Engineer: What surface does this antibody Fv cover on the antibiotic biosynthesis monooxygenase from Stenotrophomonas daejeonensis?

Target: MYGLIGKLKAVPGQRDALISILLDGVSGMPGCLSYIVAQDPADADAIWITEAWDSRASHEASLSLPSVQAAIAKGRPLIAGFEQRIETSPVGGHGIGTTA

Starting Fv: VH: DVQLQESGPSLVKPSQTLSLTCSVTGDSITSDLWSWIRKFPGNRLEYMGYVFLGVVTFYNPSLKSRISITRDTSKNQYYLDLNSVTTEDTATYYCANGQFDYWGQGTLVTVSA VL: DIVLTQSPATLSVTPGNSVSLSCRASQSVSIFLHWYQQKSHESPRLLIKAASVRASGIPSRFSGSGSGTDFTLSINSVETEDFGMYFCQQFDSFPDTFGGGTKLEIK

The two are predicted to dock like this:
């Protein structure tokens, strides 16, 4: 499994719009086991995204999906910055998609 | 403060490749998305494309097989290559960040024999 | 591609008066529209983000409104430094597209 934990900043006042764009873009992604978009409770402009994928290749392939490309393009002007990008190696958990 | 500055040739012959550099100061190019926009004579603006994460590029379909946008994080620069230019590619070329709140000054590129 | 139609093409105004500039989209772009000012020999300057939010450093006499297909840039009490070109840009559907512009000029 391949994991990503990211933090990004929205343009002030646009966090909810950016979250909506992100959530619209993440349906139907082959190999995606979990994709969680969260508000940062300490920073009104910050968004955390926690991802789990069956492989790095599945994540890379997702960037070519029409829905993901549309979300990136639409969200682009509302992103003030990309603050963190952390790769992980998930070993399991509750609520993630089945690998069986 | 973030500053963007375009550089490259002001004159390019038809059929050649137009190559431009955007130099970014005041921020790392790894922290944003980076765009190229051009303005034709007659005030028509065209969004050309962007680079994201160094390997993710999105191009206007009108330019597809001709355009390449790349970056070099060690130089804090990103680049535009436009292949097989014609006089129709004569325009002022701008670099801009993802929010479009920072733009370069623009560079006029003329395509003529 | 989404077509943005700006009207009027040219707007003549006496300084101190107020004006409204129109941008109409060929299909809904929700709130995903920016407004720019561009003076002669300058790069575009972002004025209004996402239909209604003033960009940093933009005077309060500028305001934006609208959603969907119809958008308005309002300038209250036009000042001499406001003359120039104004463009709208949609970013709802890639590729981003721009309007043809409105020239604001002294009457």
């Amino acid at each position: 499994m391949y994991g990503l934990i990211g933090k990004l900043k929205a343009v002030p006042g646009q966090r909810d719009a950016l979250i909506s764009i992100l959530l619209d873009g993440v349906s139907g992604m082959p190999g995606c086991l979990s994709y969680i978009v969260a508000q940062d409770p300490a920073d009104a402009d910050a968004i955390w995204i926690t991802e789990a994928w069956d492989s790095r290749a599945s994540h890379e392939a997702s960037l070519s999906l029409p829905s993901v490309q549309a979300a990136i393009a639409k969200g682009r002007p509302l992103i003030a910055g990309f603050e963190q990008r952390i790769e992980t190696s998930p070993v399991g958990g509750h609520g993630i998609g089945t690998t069986a | 403060d973030v500053q963007l500055q375009e550089s490259g040739p002001s004159l390019v012959k038809p059929s050649q490749t137009l190559s431009l550099t955007c130099s970014v100061t005041g921020d790392s190019i790894t922290s944003d998305l980076w765009s190229w926009i051009r303005k034709f004579p007659g005030n028509r603006l065209e969004y050309m494309g962007y680079v994201f994460l160094g390997v993710v590029t999105f191009y206007n379909p009108s330019l597809k097989s001709r355009i390449s946008i790349t970056r070099d994080t060690s130089k804090n620069q990103y680049y535009l290559d436009l292949n097989s230019v014609t006089t129709e590619d004569t325009a002022t070329y701008y670099c801009a960040n993802g929010q479009f709140d920072y733009w370069g000054q623009g560079t006029l590129v003329t395509v003529s024999a | 591609d989404i077509v943005l139609t700006q009207s009027p093409a040219t707007l003549s105004v006496t300084p101190g008066n107020s004006v409204s500039l129109s941008c109409r989209a060929s299909q809904s772009v929700s709130i995903f529209l920016h407004w720019y000012q561009q003076k002669s020999h300058e790069s575009p300057r972002l004025l209004i983000k996402a239909a209604s939010v003033r960009a940093s450093g933009i005077p309060s006499r500028f305001s934006g409104s609208g959603s969907g297909t119809d958008f308005t840039l309002s300038i209250n009490s036009v000042e001499t430094e406001d003359f120039g070109m104004y463009f709208c840009q949609q970013f709802d559907s890639f590729p981003d597209t721009f309007g043809g512009g409105t020239k604001l000029e002294i009457k």

Analyst: Mainly a helical stretch from Ile72 to Leu78 and the following strand around Phe82, with Leu63 and Val11 nearby. All structures and binding effects here are computed predictions, not measurements. HC and LC mark the antibody's heavy and light chains, and residues without either label belong to the target. Numbering is sequential along each chain. Each candidate is built on and compared with the best design so far, the reference.

Engineer: What does HC F58I do?

Analyst: Predicted binding is weaker. The phenylalanine rests against Gln69 and Ile72. Isoleucine may cover them less well, but the candidate has no reliable pose to confirm that.

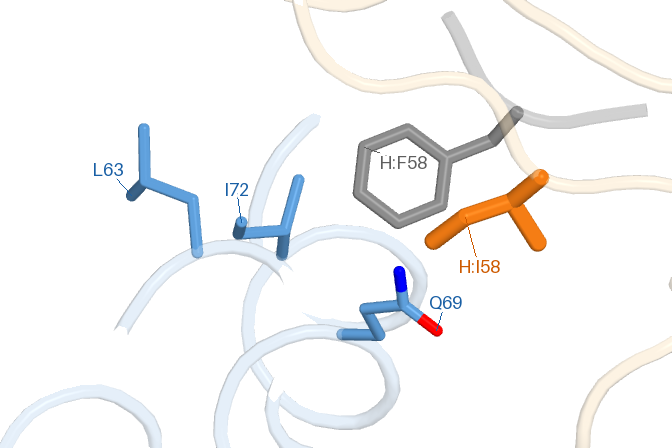
HC F58I near Leu63, Gln69 and Ile72, with the old side chain gray, the new one orange and target residues blue. Dashes in these pictures mark polar contacts in a single prediction; the text goes by what most predictions agree on, which may be fewer bonds.

Engineer: And LC F32D?

Analyst: Predicted affinity decreases sharply. The original ring lies against Ile21, Lys74 and Leu78. The new pose is uncertain, but burying a charge on this largely nonpolar patch is probably costly.

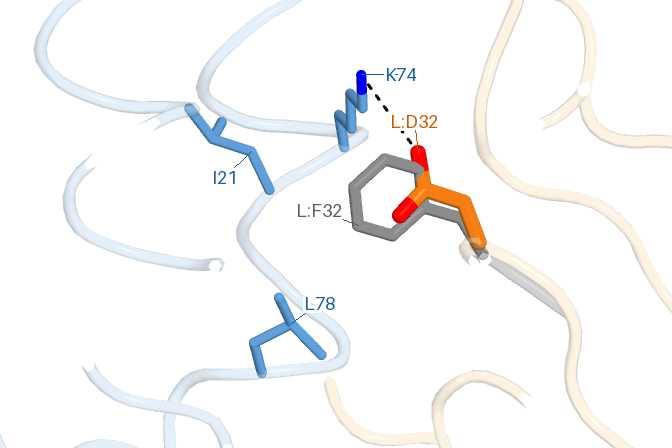
LC F32D near Ile21, Lys74 and Leu78.

Engineer: What about LC F32L?

Analyst: Predicted binding is stronger, making this the reference. Leucine keeps only the Leu78 contact, suggesting that a smaller hydrophobic group suffices. Elsewhere, HC Leu53 reaches Leu63, while HC Tyr50 leaves Ile72 and HC Gln99 leaves Val11.

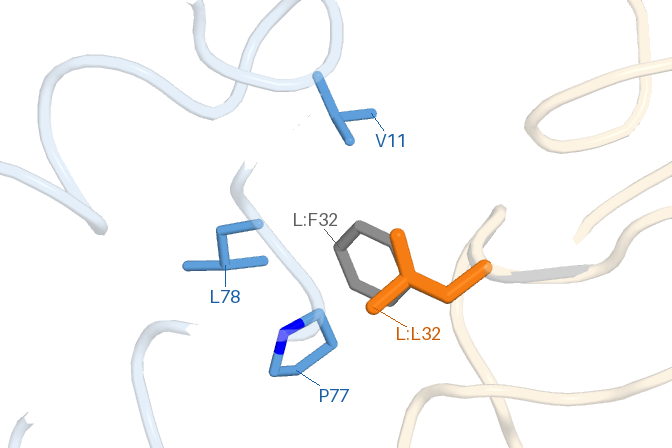
LC F32L near Val11, Pro77 and Leu78.

Engineer: How does HC V56N fare?

Analyst: Predicted affinity decreases. Valine sits against Leu63 and Ile72, whereas asparagine hydrogen-bonds to the Leu63 backbone. That bond apparently cannot repay the lost hydrophobic packing, even with HC Tyr50 returning to Ile72.

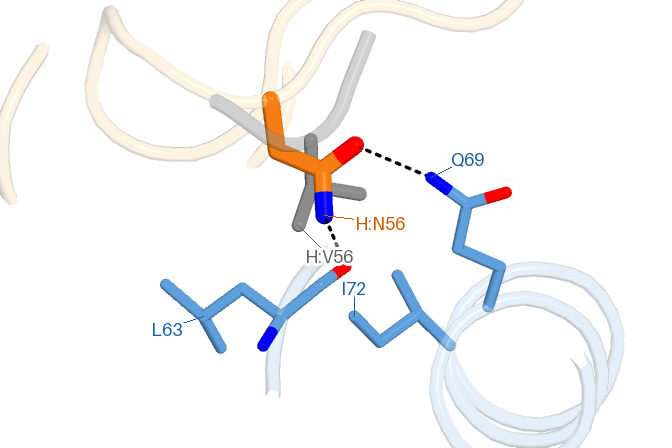
HC V56N near Leu63, Gln69 and Ile72.

Engineer: And HC Q99I?

Analyst: Predicted binding is about the same, so the reference stays. Glutamine hydrogen-bonds to the Ile79 backbone and touches Ala80 and Gly81. Isoleucine retains just Ala80, so the glutamine's bond seems dispensable.

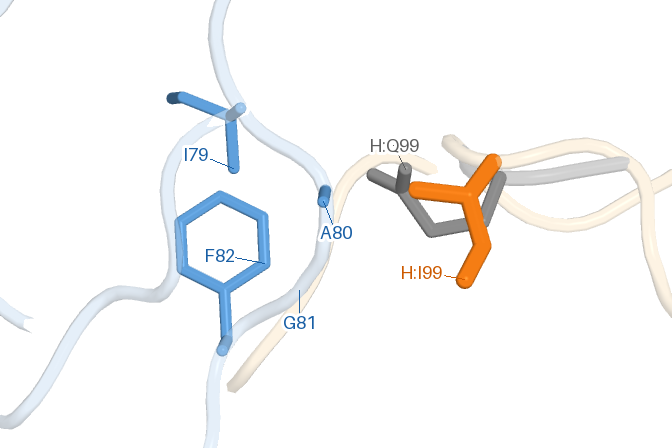
HC Q99I near Ile79, Ala80 and Gly81.

Engineer: What follows from LC S30T?

Analyst: Predicted affinity is essentially unchanged, and the mutation is dropped. Neither side chain holds a lasting contact with the target. Elsewhere, HC Tyr47 gains packing with Arg76, while HC Val56 loses Leu63 and HC Gln99 loses its bond to Ile79.

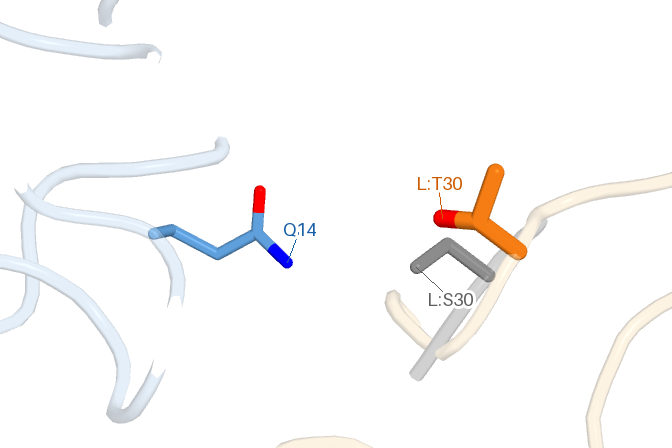
LC S30T with target Gln14.

Engineer: What about HC Y50F + HC F58Y + LC I31V?

Analyst: Together they make predicted binding weaker. In the reference, HC Tyr50 meets Arg76, HC Phe58 meets Ala73, and LC Ile31 grazes Val11 and Pro12. The candidate cannot be placed reliably, and no single mutation can be blamed.

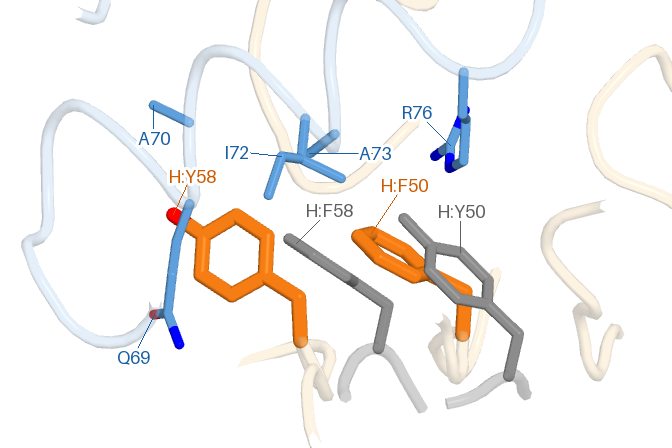
HC Y50F + HC F58Y near Ile72, Ala73 and Arg76.

Engineer: And HC F58Y + HC G98H + HC Q99G?

Analyst: Predicted affinity increases, and all three enter the reference. Where HC Gly98 has no stable contact, histidine hydrogen-bonds to the backbones of Arg76 and Ile79 and nestles against both residues and Phe82. HC Gly99 gives up the glutamine's bond and only brushes Ala80, while HC Tyr58 keeps the Ala73 contact. Histidine's ring suits a site offering both backbone groups and nonpolar surface, but the gain belongs to the combination.

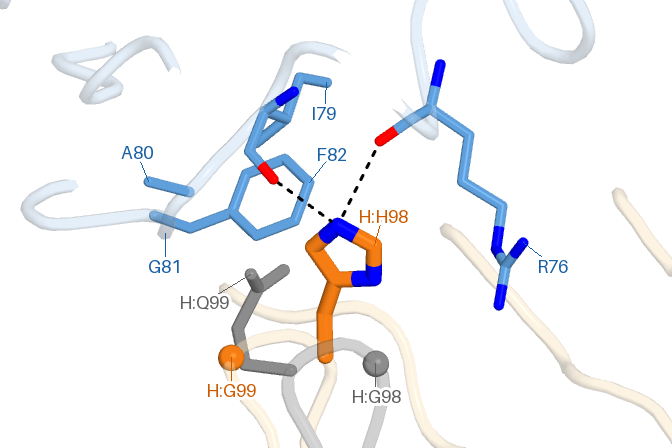
HC G98H + HC Q99G near Arg76, Ile79, Ala80 and Phe82.

Engineer: How about HC S31I + LC D92H + LC D96W?

Analyst: Predicted binding is far weaker. Beforehand, HC Ser31 skims Phe82 and Arg85, LC Asp92 skims Pro77, and LC Asp96 forms a salt bridge with Arg76. Tryptophan cannot supply that charge pairing, which may contribute, though three mutations and an unreliable pose leave the cause open.

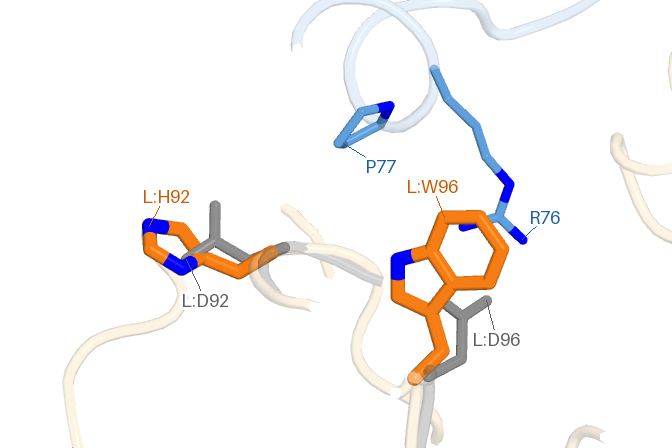
LC D92H + LC D96W near Arg76 and Pro77.

Engineer: What does HC D32L + HC V55I + HC Y58V do?

Analyst: Predicted affinity holds about level, so none is kept. HC Leu32 adds Ile79 to that position's Phe82 contact, and HC Ile55 adds Glu60 to Leu63, but HC Val58 trades Ala73 for a faint touch on Gln69. The pose shifts, and HC Leu33 and HC Phe52 lose Phe82. Gains and losses may cancel.

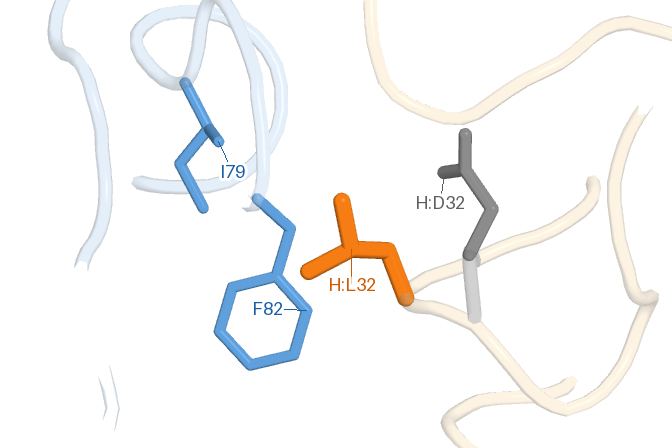
HC D32L near Ile79 and Phe82.

Engineer: And HC S31G + HC Y50F + HC G99L?

Analyst: There is a large decrease in predicted affinity. HC Gly31 still grazes Phe82 and Arg85, and HC Phe50 still lies against Arg76. HC Leu99 covers Ala80 and Gly81 better than glycine, yet HC His98 loses its bond to the Arg76 backbone. A bulkier neighbor might displace the histidine, though that effect is not isolated.

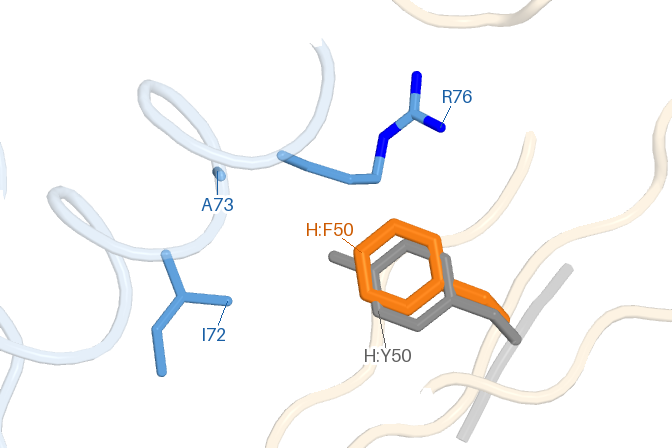
HC Y50F near Ile72, Ala73 and Arg76.

Engineer: What about HC S31K?

Analyst: It makes predicted binding stronger and joins the reference. Serine only brushes Phe82 and Arg85, whereas lysine lies along Phe82, Glu83, Gln84 and Arg85 and hydrogen-bonds to the Glu83 backbone. Its reach along the strand probably explains the gain, since no salt bridge appears.

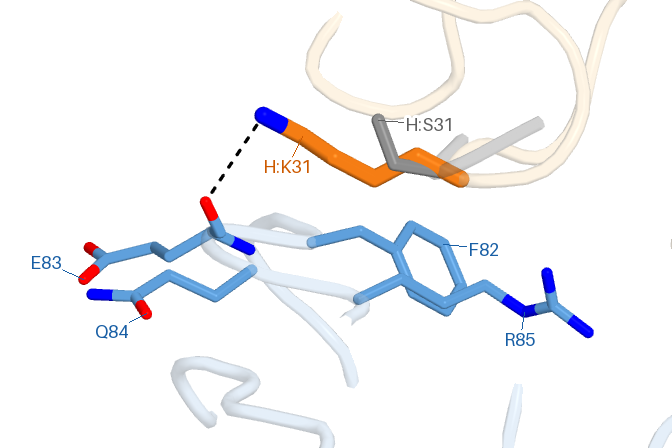
HC S31K near Phe82, Glu83, Gln84 and Arg85.

Engineer: How does HC L33F fare?

Analyst: Predicted affinity decreases. Phenylalanine keeps leucine's contacts with Arg76 and Phe82 and adds Ile72. However, HC Lys31 loses its bond and packing with Glu83, and HC His98 loses Phe82, so the larger ring may crowd its neighbors.

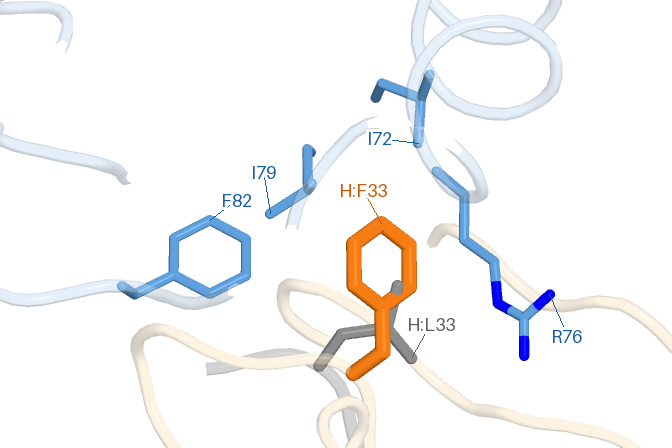
HC L33F near Ile72, Arg76 and Phe82.

Engineer: And LC D96Y?

Analyst: Binding is predicted to be weaker. The salt bridge with Arg76 gives way to a hydrogen bond with the Ala73 backbone, and the antibody sits differently. This suggests that the charge pair helps set its orientation.

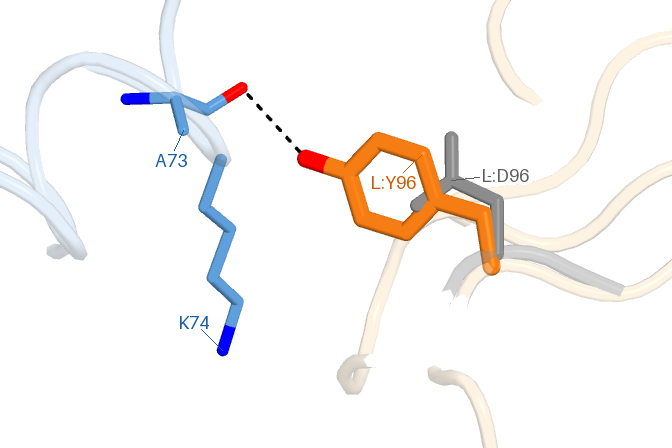
LC D96Y near Ala73 and Lys74.

Engineer: What does HC V55H do?

Analyst: Predicted binding hardly changes, and valine stays. It touches Leu63, while histidine finds no consistent partner, so that contact seems to contribute little.

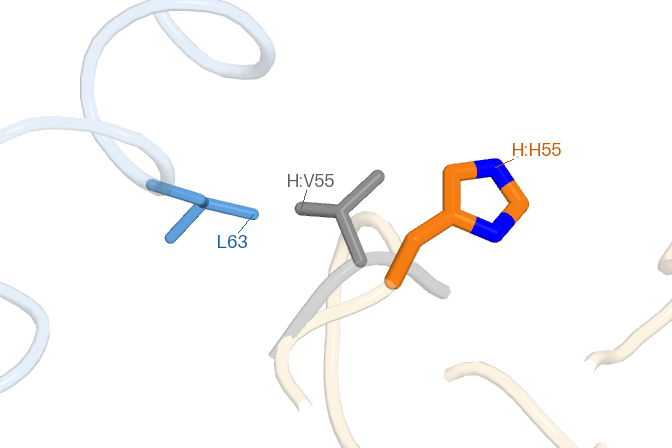
HC V55H with target Leu63.

Engineer: How about HC F100Y?

Analyst: Predicted affinity decreases greatly. Phenylalanine just grazes Arg76, while tyrosine hydrogen-bonds to it and presses against Pro77. The pose shifts, adding contacts with Gln69 and Ile72 but separating HC Lys31 from Glu83 and Arg85. Accommodating the hydroxyl apparently costs more along the strand than it gains at the helix.

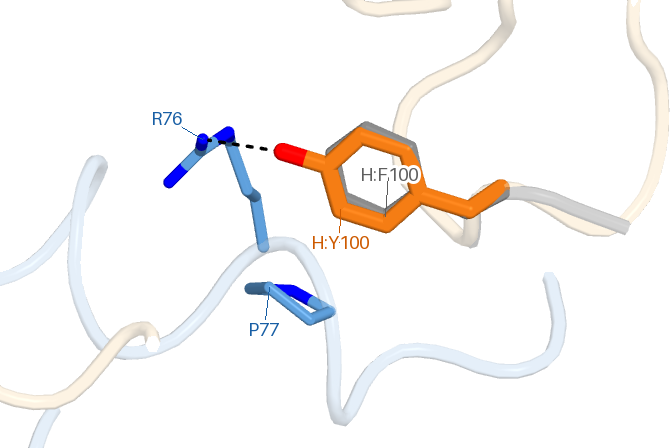
HC F100Y near Arg76 and Pro77.

Engineer: And HC D32E?

Analyst: Predicted binding is weaker. Both acids touch Phe82, but HC Lys31 loses its packing against Glu83. The longer side chain may unsettle the adjacent lysine.

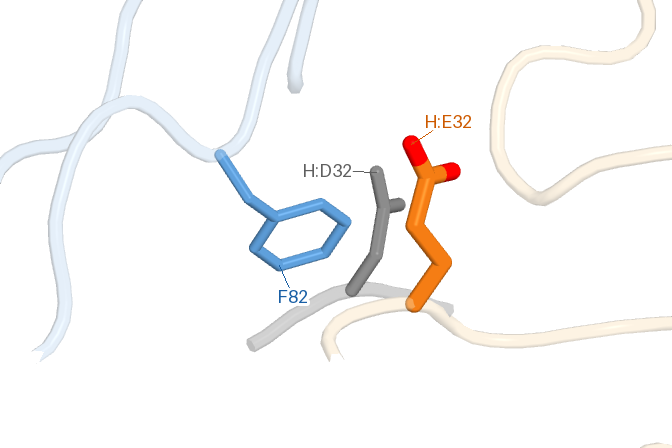
HC D32E near Phe82.

Engineer: Which design is best overall?

Analyst: The one carrying HC S31K + HC F58Y + HC G98H + HC Q99G + LC F32L. Its predicted binding is far stronger than the starting design's, and its interface is modelled with confidence.

Final Fv: VH: DVQLQESGPSLVKPSQTLSLTCSVTGDSITKDLWSWIRKFPGNRLEYMGYVFLGVVTYYNPSLKSRISITRDTSKNQYYLDLNSVTTEDTATYYCANHGFDYWGQGTLVTVSA VL: DIVLTQSPATLSVTPGNSVSLSCRASQSVSILLHWYQQKSHESPRLLIKAASVRASGIPSRFSGSGSGTDFTLSINSVETEDFGMYFCQQFDSFPDTFGGGTKLEIK

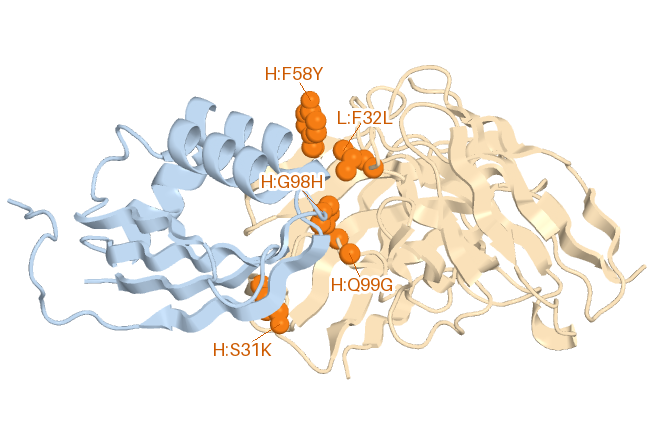
The final complex, with the target pale blue, the binder pale orange and the mutated side chains as orange spheres.

Engineer: So what does this target want from a binder?

Analyst: The predictions favor holding Arg76 and the Phe82 strand together. Around Arg76, that means a negative charge from LC Asp96, with HC Tyr47 hydrogen-bonding and HC Tyr50 packing alongside. HC Leu33 and HC His98 span Arg76 and Phe82, the histidine being favored as part of a set with HC Gly99 and HC Tyr58. The strand suits long HC Lys31 beside short HC Asp32. Modest hydrophobic side chains suit the flanks, with LC Leu32 on Val11 and Leu78, and HC Val56 on Ile72.

They disfavor aspartate at LC 32, asparagine at HC 56, removal of the salt bridge, and extra bulk from HC Glu32, HC Phe33 or HC Tyr100. A new local contact tends not to pay when it loosens the hold on the strand.